User: The target is the Ig-like V-type domain of mouse pregnancy-specific glycoprotein 22.

Target sequence: PVPPHAAEGERVLLQVHNLPEDVQTFLWYKGVYSTQSFKITEYSIVTESLINGYAHSGREILFINGSLLLQDVTEKDSGFYTLVTIDSNVKVETAHVQVNV

Starting minibinder sequence: PEIYEYPDVKSFDEMLEKIREFLRENGLDDSDYSYFPGVEGDESNLDAPGERDVSLFRRNPKTGERETIRFRFIIN

Modelled complex:
Amino acid sequence: PVPPHAAEGERVLLQVHNLPEDVQTFLWYKGVYSTQSFKITEYSIVTESLINGYAHSGREILFINGSLLLQDVTEKDSGFYTLVTIDSNVKVETAHVQVNV
Amino acid sequence: PEIYEYPDVKSFDEMLEKIREFLRENGLDDSDYSYFPGVEGDESNLDAPGERDVSLFRRNPKTGERETIRFRFIIN
């Protein structure tokens, strides 16, 4: 799959393809590292609760399948995004998605 | 719990506009909220006809309490 590519002011969908069926938590980060200062959002399917991270901009929409929609993108949104998933066995998986604006 | 219903929008973007209008009319700041439409996100189906159960989440900046606003849209 080709990384998402968009013009400024458009929207970009960061799609997730191989989501575990028993996933319990999604975490999205700006960049390649999963540190607290780069967290965009965290959603728990089990508790049905969402927590915005420090990197949250107010332009993000999170879907039930873990996909993240970025609205009104600018050049500063270019780069890598990291999805971390935690399943029912506390197995952690990490995926990287590149965005070009 | 109160669910705000919009039974006839024509697109995902119109749905988002209705939510923004609701927030503005109630003096609420859109940037405080995280949007969670309870459907799968797919490039081919954002505008697909059907029901959308959308929840908006925030931590109230004045009280610290978690708040949720719920919407039910039908895209036609």
């Amino acid at each position: 799959p080709v990384p998402p590519h968009a013009a400024e002011g458009e929207r970009v969908l960061l799609q997730v393809h191989n989501l575990p069926e028993d996933v319990q938590t999604f975490l999205w980060y700006k960049g390649v590292y999963s540190t607290q200062s780069f967290k965009i959002t965290e959603y728990s399917i089990v508790t049905e609760s969402l927590i915005n991270g420090y990197a949250h901009s107010g332009r993000e929409i999170l879907f039930i399948n873990g996909s993240l929609l970025l609205q009104d993108v600018t050049e500063k949104d270019s780069g890598f995004y990291t999805l971390v998933t935690i399943d029912s066995n506390v197995k952690v998986e990490t995926a990287h998605v590149q965005v070009n604006v | 719990p109160e669910i705000y219903e919009y039974p006839d929008v024509k697109s995902f973007d119109e749905m988002l506009e209705k939510i923004r209008e609701f927030l503005r009319e109630n003096g609420l700041d859109d940037s405080d909220y995280s949007y969670f439409p309870g459907v799968e996100g797919d490039e081919s189906n954002l505008d697909a006809p059907g029901e959308r159960d959308v929840s908006l989440f925030r931590r109230n900046p004045k009280t610290g309490e978690r708040e949720t606003i719920r919407f039910r849209f039908i895209i036609n």

All structures and effects on binding here are computed predictions, not measurements.

For the first trial, should P37I in the binder be considered a gain-of-binding variant?

Reply: Yes, it gains a great deal of predicted binding and becomes the incumbent, the design to beat and build on. Position 37 lies in the binder's second strand, where proline rests against target I61 and F63. Isoleucine keeps those contacts and adds backbone hydrogen bonds with target L62 and I64. Proline has no amide hydrogen to donate, so replacing it probably lets the binder and target strands pair better. The gain comes even though binder V39 loses its backbone bond with target I64, and binder R20 its hydrogen bond to target Q71.

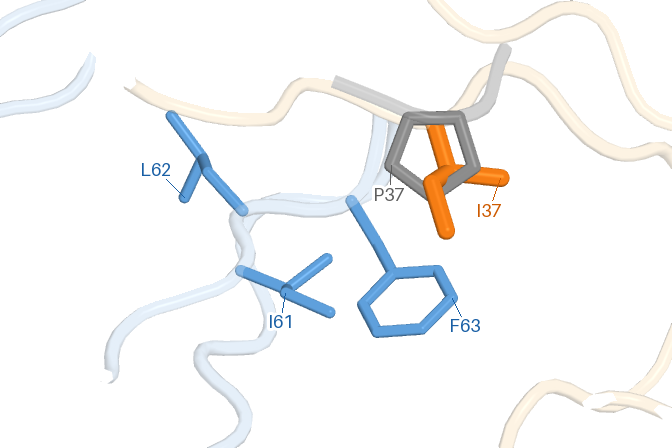
P37I beside target I61, L62 and F63, with the old side chain gray, the new one orange and target residues blue. Dashes in these pictures mark polar contacts in a single prediction; the text goes by what most predictions agree on, which may be fewer bonds.

User: Is this binder improved by S44E?

Reply: It appears not; predicted binding hardly moves. This loop serine only grazes target L13 and Q15, and glutamate does the same, which suggests a peripheral position. Binder V39 loses contact with target F63, and binder E43 with target S67, at no evident cost. The incumbent keeps S44.

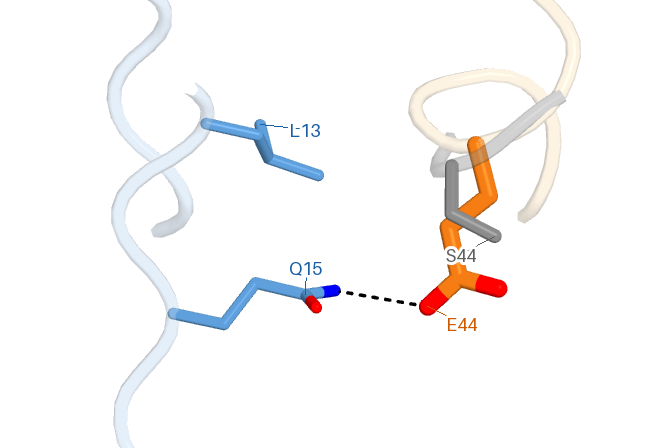
S44E with target L13 and Q15.

User: Does E43Y compromise binding relative to the incumbent?

Reply: No, it is predicted to match the incumbent, which stays. In the same binder loop, E43 lies against target L13, F63 and S67 and hydrogen-bonds to N65 and S67. Tyrosine gives up those bonds and leans on target F63 and N65, so ring packing may offset the lost polar contacts.

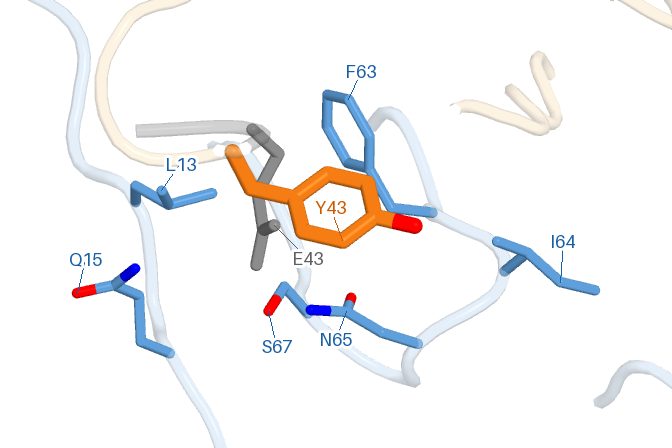
E43Y among target L13, F63, N65 and S67.

User: Say we put E43F into the binder. Gain, loss, or no real change in binding?

Reply: No real change is predicted, so E43 remains. Of glutamate's target partners, phenylalanine retains only F63, which also gains contact with binder F12 and loses it with binder V39. Both aromatic variants suggest that the hydrogen bonds from position 43 are dispensable.

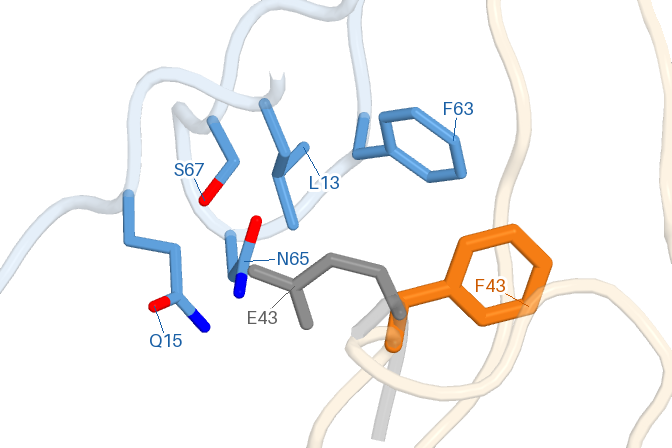
E43F among target L13, F63, N65 and S67.

User: Is Y35A a gain-of-affinity substitution?

Reply: No, predicted affinity is about the same, and Y35 stays. In the binder's second strand, alanine touches target I61 and forms a backbone hydrogen bond with L62, just as tyrosine does. The position seems to contribute through its main chain, with little need for the ring.

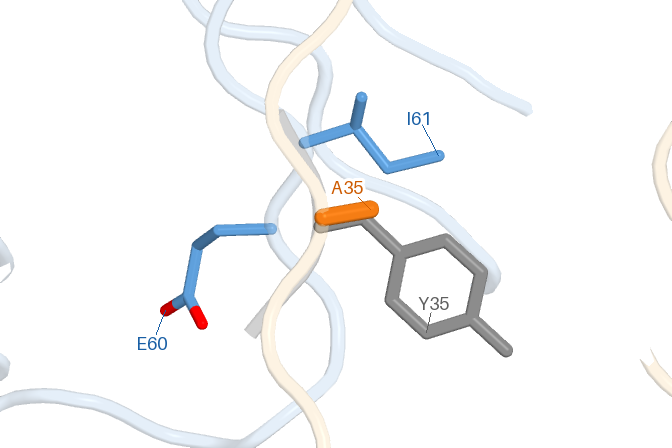
Y35A beside target E60 and I61.

User: Should D13T count as a gain-of-binding variant?

Reply: No, it is neutral in the prediction and is not carried forward. D13, in the binder's first helix, forms a salt bridge with target R11. Threonine replaces that with a hydrogen bond, while binder F12 gains contact with target F63 and binder L46 loses target R11. An uncharged polar partner appears sufficient in this design.

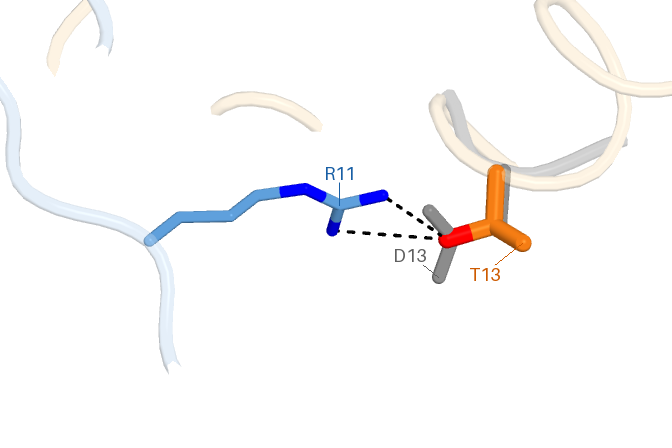
D13T with target R11.

User: Does F57Y improve the binder?

Reply: It appears not; modelled binding is level, and the incumbent stands. F57, in the binder's third strand, sits against target S49 and L50. Tyrosine contacts target Y43, E48 and L50 and hydrogen-bonds to the E48 backbone. That bond may only repay the cost of taking the hydroxyl out of water.

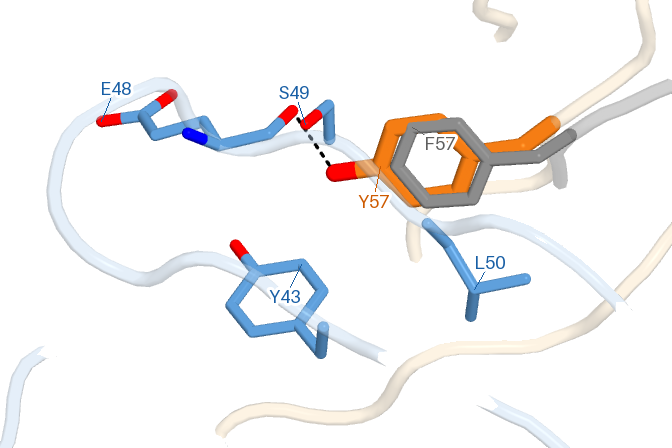
F57Y near target Y43, E48, S49 and L50.

User: Does D13Q weaken binding compared with the incumbent?

Reply: No, the two are predicted to bind about equally, so D13 stays. Like threonine, glutamine trades the salt bridge with target R11 for a hydrogen bond, apparently an adequate substitute here. Binder F12 and L46 both lose touch with that arginine, while F12 picks up target F63.

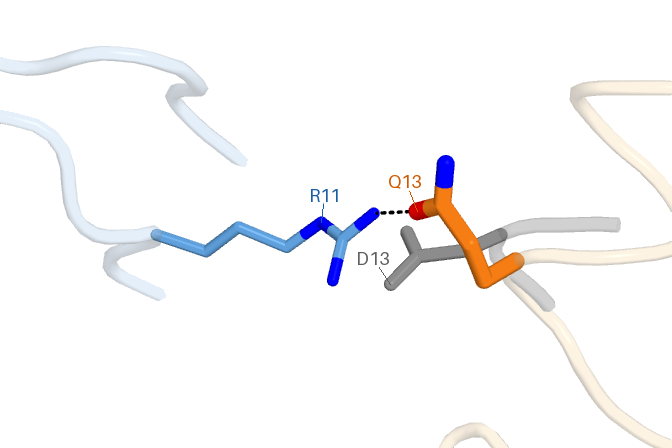
D13Q with target R11.

User: Suppose we make I37V. Gain, loss, or no real change?

Reply: A predicted gain, making this the new incumbent. Valine preserves isoleucine's packing against target I61 and F63 and its backbone bonds with L62 and I64. Meanwhile, binder F12 exchanges contact with target R11 for F63. Isoleucine and valine are both beta-branched and suit a strand; the smaller one may leave F12 more room, though the contacts do not settle the cause.

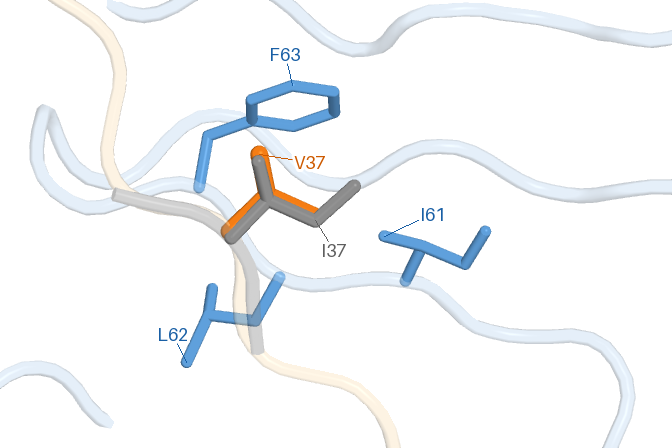
I37V beside target I61, L62 and F63.

User: On this new incumbent, is D13T a gain-of-affinity substitution?

Reply: No, this time it reduces predicted affinity, and D13 is retained. The salt bridge with target R11 again becomes a hydrogen bond, and binder L46 gains contact with target F63. The charge pair may matter more alongside binder V37, but the contacts do not show why. A change tolerated in one design can be costly in a close relative.

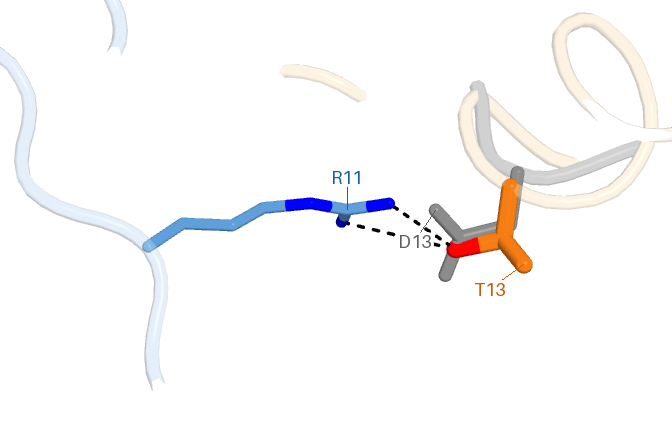
D13T with target R11.

User: Should D30E be considered a gain-of-binding variant?

Reply: No, its computed effect is neutral, and the incumbent is unchanged. Neither aspartate nor glutamate makes a lasting contact with the target from this binder loop, so lengthening the side chain presumably has little to act on.

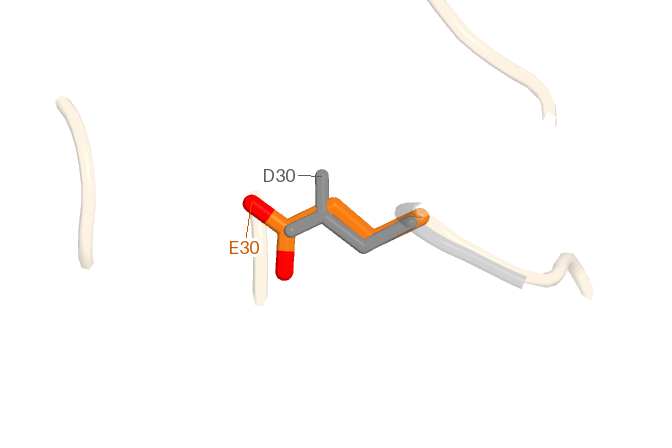
D30E, with no target residue close enough to be drawn.

User: Is the binder improved by F36V?

Reply: It appears so; predicted binding strengthens, and V36 joins V37 in the incumbent. In the binder's second strand, phenylalanine contacts target Y43, L62, F63 and I64, and valine keeps all but F63. Elsewhere, binder D42 and E43 gain hydrogen bonds to target Q15, while binder S34 loses its bond to target H56 and binder V37 leaves target I61. Valine's strand preference and smaller bulk may help the paired strands settle together.

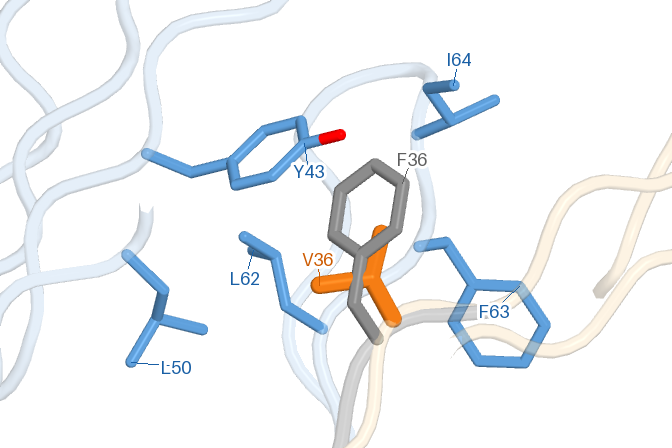
F36V among target Y43, L62, F63 and I64.

User: Does F57Y compromise binding relative to this incumbent?

Reply: No, it matches it in the prediction, so F57 stays. Phenylalanine now reaches target Y43, E48 and L50. Tyrosine keeps these and adds a hydrogen bond to Y43, while binder F12 loses target R11. In both trials the hydroxyl finds a partner without a clear benefit, suggesting that the ring does the useful work.

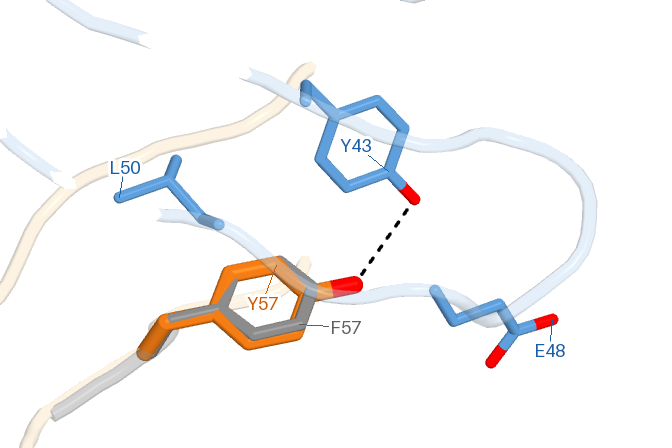
F57Y near target Y43, E48 and L50.

User: Say we introduce E43D. Gain, loss, or no real change?

Reply: No real change in modelled binding, and E43 is kept. The shorter aspartate still hydrogen-bonds to target Q15, N65 and S67 and touches F63, but no longer packs against L13 or S67. Binder D42 also loses its bond to target Q15. Position 43 again looks tolerant.

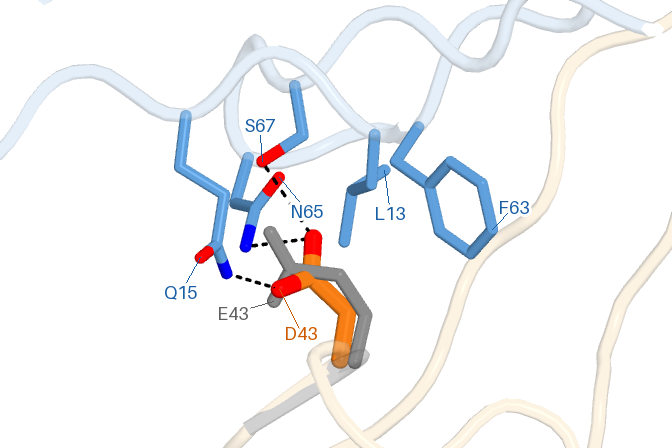
E43D among target L13, Q15, F63, N65 and S67.

User: Does R66N raise affinity?

Reply: No, expected affinity is essentially unchanged, so R66 remains. This arginine in the binder's fourth strand has no stable target contact. Asparagine forms a hydrogen bond to the backbone of target L50, while the bond between binder D42 and target Q15 disappears. These may cancel, or each may be worth little.

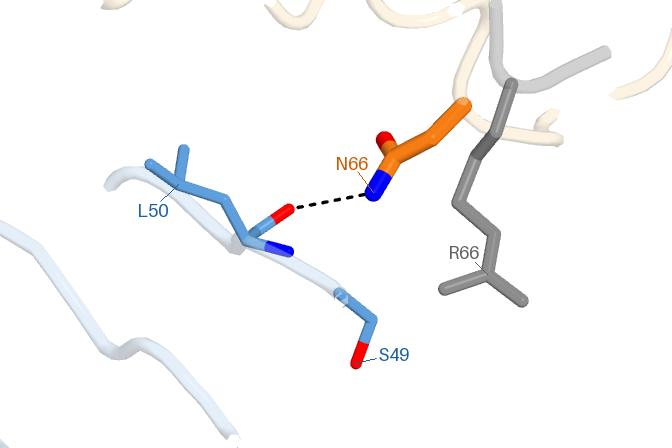
R66N near target S49 and L50.

User: Should F57R be counted as a gain-of-binding variant?

Reply: No, it is predicted to lose binding and is dropped. Arginine engages target E48 through packing, a salt bridge and a hydrogen bond to its backbone, but gives up the ring's contacts with target Y43 and L50. Binder V36 also comes away from target L62 and I64. The new charge pair probably cannot repay the lost hydrophobic packing.

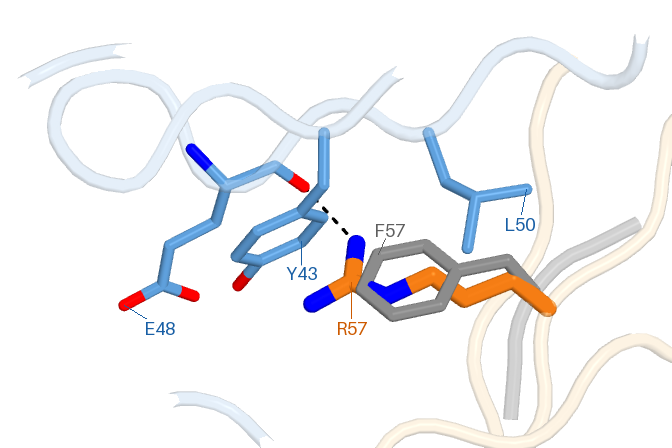
F57R near target Y43, E48 and L50.

User: Is the design improved by V39K?

Reply: It appears not; predicted binding worsens, and V39 stays. In the loop after the binder's second strand, valine rests on target F63, whereas lysine only brushes I64. Binder V36 also loses target I64, and binder D42 its bond to target Q15. A flexible, charged side chain seems a poor cover for this nonpolar patch.

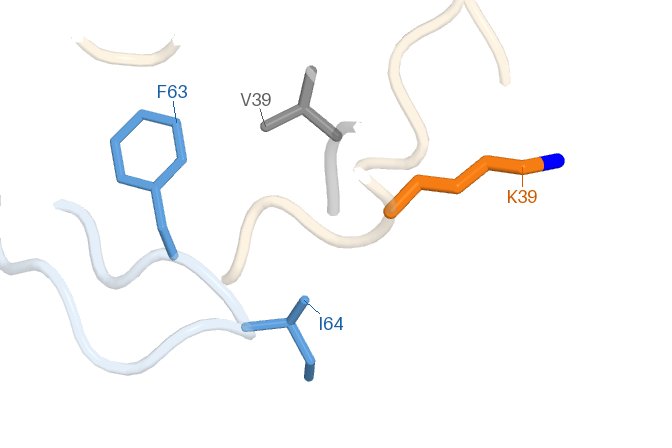
V39K beside target F63 and I64.

User: Does F12G compromise binding relative to the incumbent?

Reply: Yes, predicted binding falls sharply, so F12 is kept. From the binder's first helix, its ring lies against target R11, I61, F63 and L69, while glycine makes no persistent contact. New contacts elsewhere, such as binder S34 with target H56, do not compensate. Removing the ring likely leaves a hydrophobic gap, and glycine may also destabilize the helix.

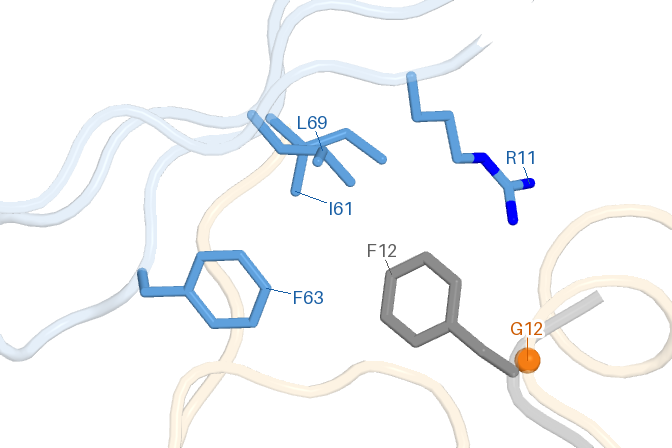
F12G among target R11, I61, F63 and L69.

User: Suppose the binder carries L46P. Gain, loss, or no real change?

Reply: A predicted loss, and the incumbent holds. This loop leucine touches target R11 and L69, but proline reaches only R11. Binder D47 gains a salt bridge with that arginine, while binder D42 and E43 lose their bonds to target Q15 and E43 leaves target L13. Proline's shorter reach and constrained backbone probably disturb the loop's fit.

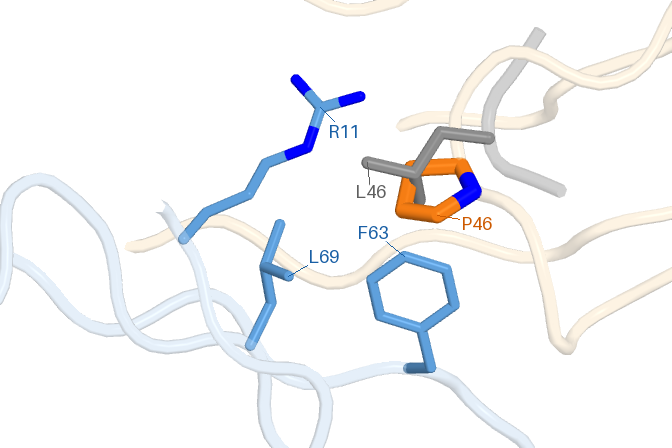
L46P near target R11, F63 and L69.

User: Which design is best overall?

Reply: The incumbent carrying F36V+P37V, with position 37 reached by way of isoleucine. Its predicted binding is far better than the starting design's, and its interface is modelled with confidence.

Final sequence: PEIYEYPDVKSFDEMLEKIREFLRENGLDDSDYSYVVGVEGDESNLDAPGERDVSLFRRNPKTGERETIRFRFIIN

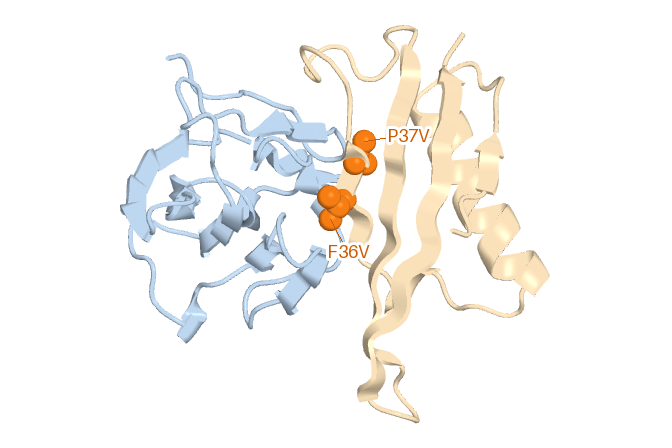
The whole final complex, with the target pale blue, the binder pale orange and side chains that differ from the start as orange spheres.

User: What does this target want from a binder?

Reply: The predictions favor a binder strand that pairs with the backbone of target L62 and I64, surrounded by hydrophobic packing. Valine is the best residue tried at binder positions 36 and 37, probably because it is compact and suits a strand, while position 35 accepts alanine.

Around that strand, they favor a large hydrophobic side chain like binder F12 against target I61, F63 and L69, and an aromatic ring at binder position 57 against target Y43 and L50. Aliphatic residues suit binder positions 39 and 46, facing target F63 and L69 respectively. Aspartate is the safest choice at binder position 13, opposite target R11. Binder positions 30, 43, 44 and 66 tolerate the changes tried, and extra side-chain hydrogen bonds alone bring no reliable gain.

In the binder, the predictions argue against proline at 37 or 46, glycine at 12, and trading the hydrophobic side chain at 39 or 57 for a positively charged one.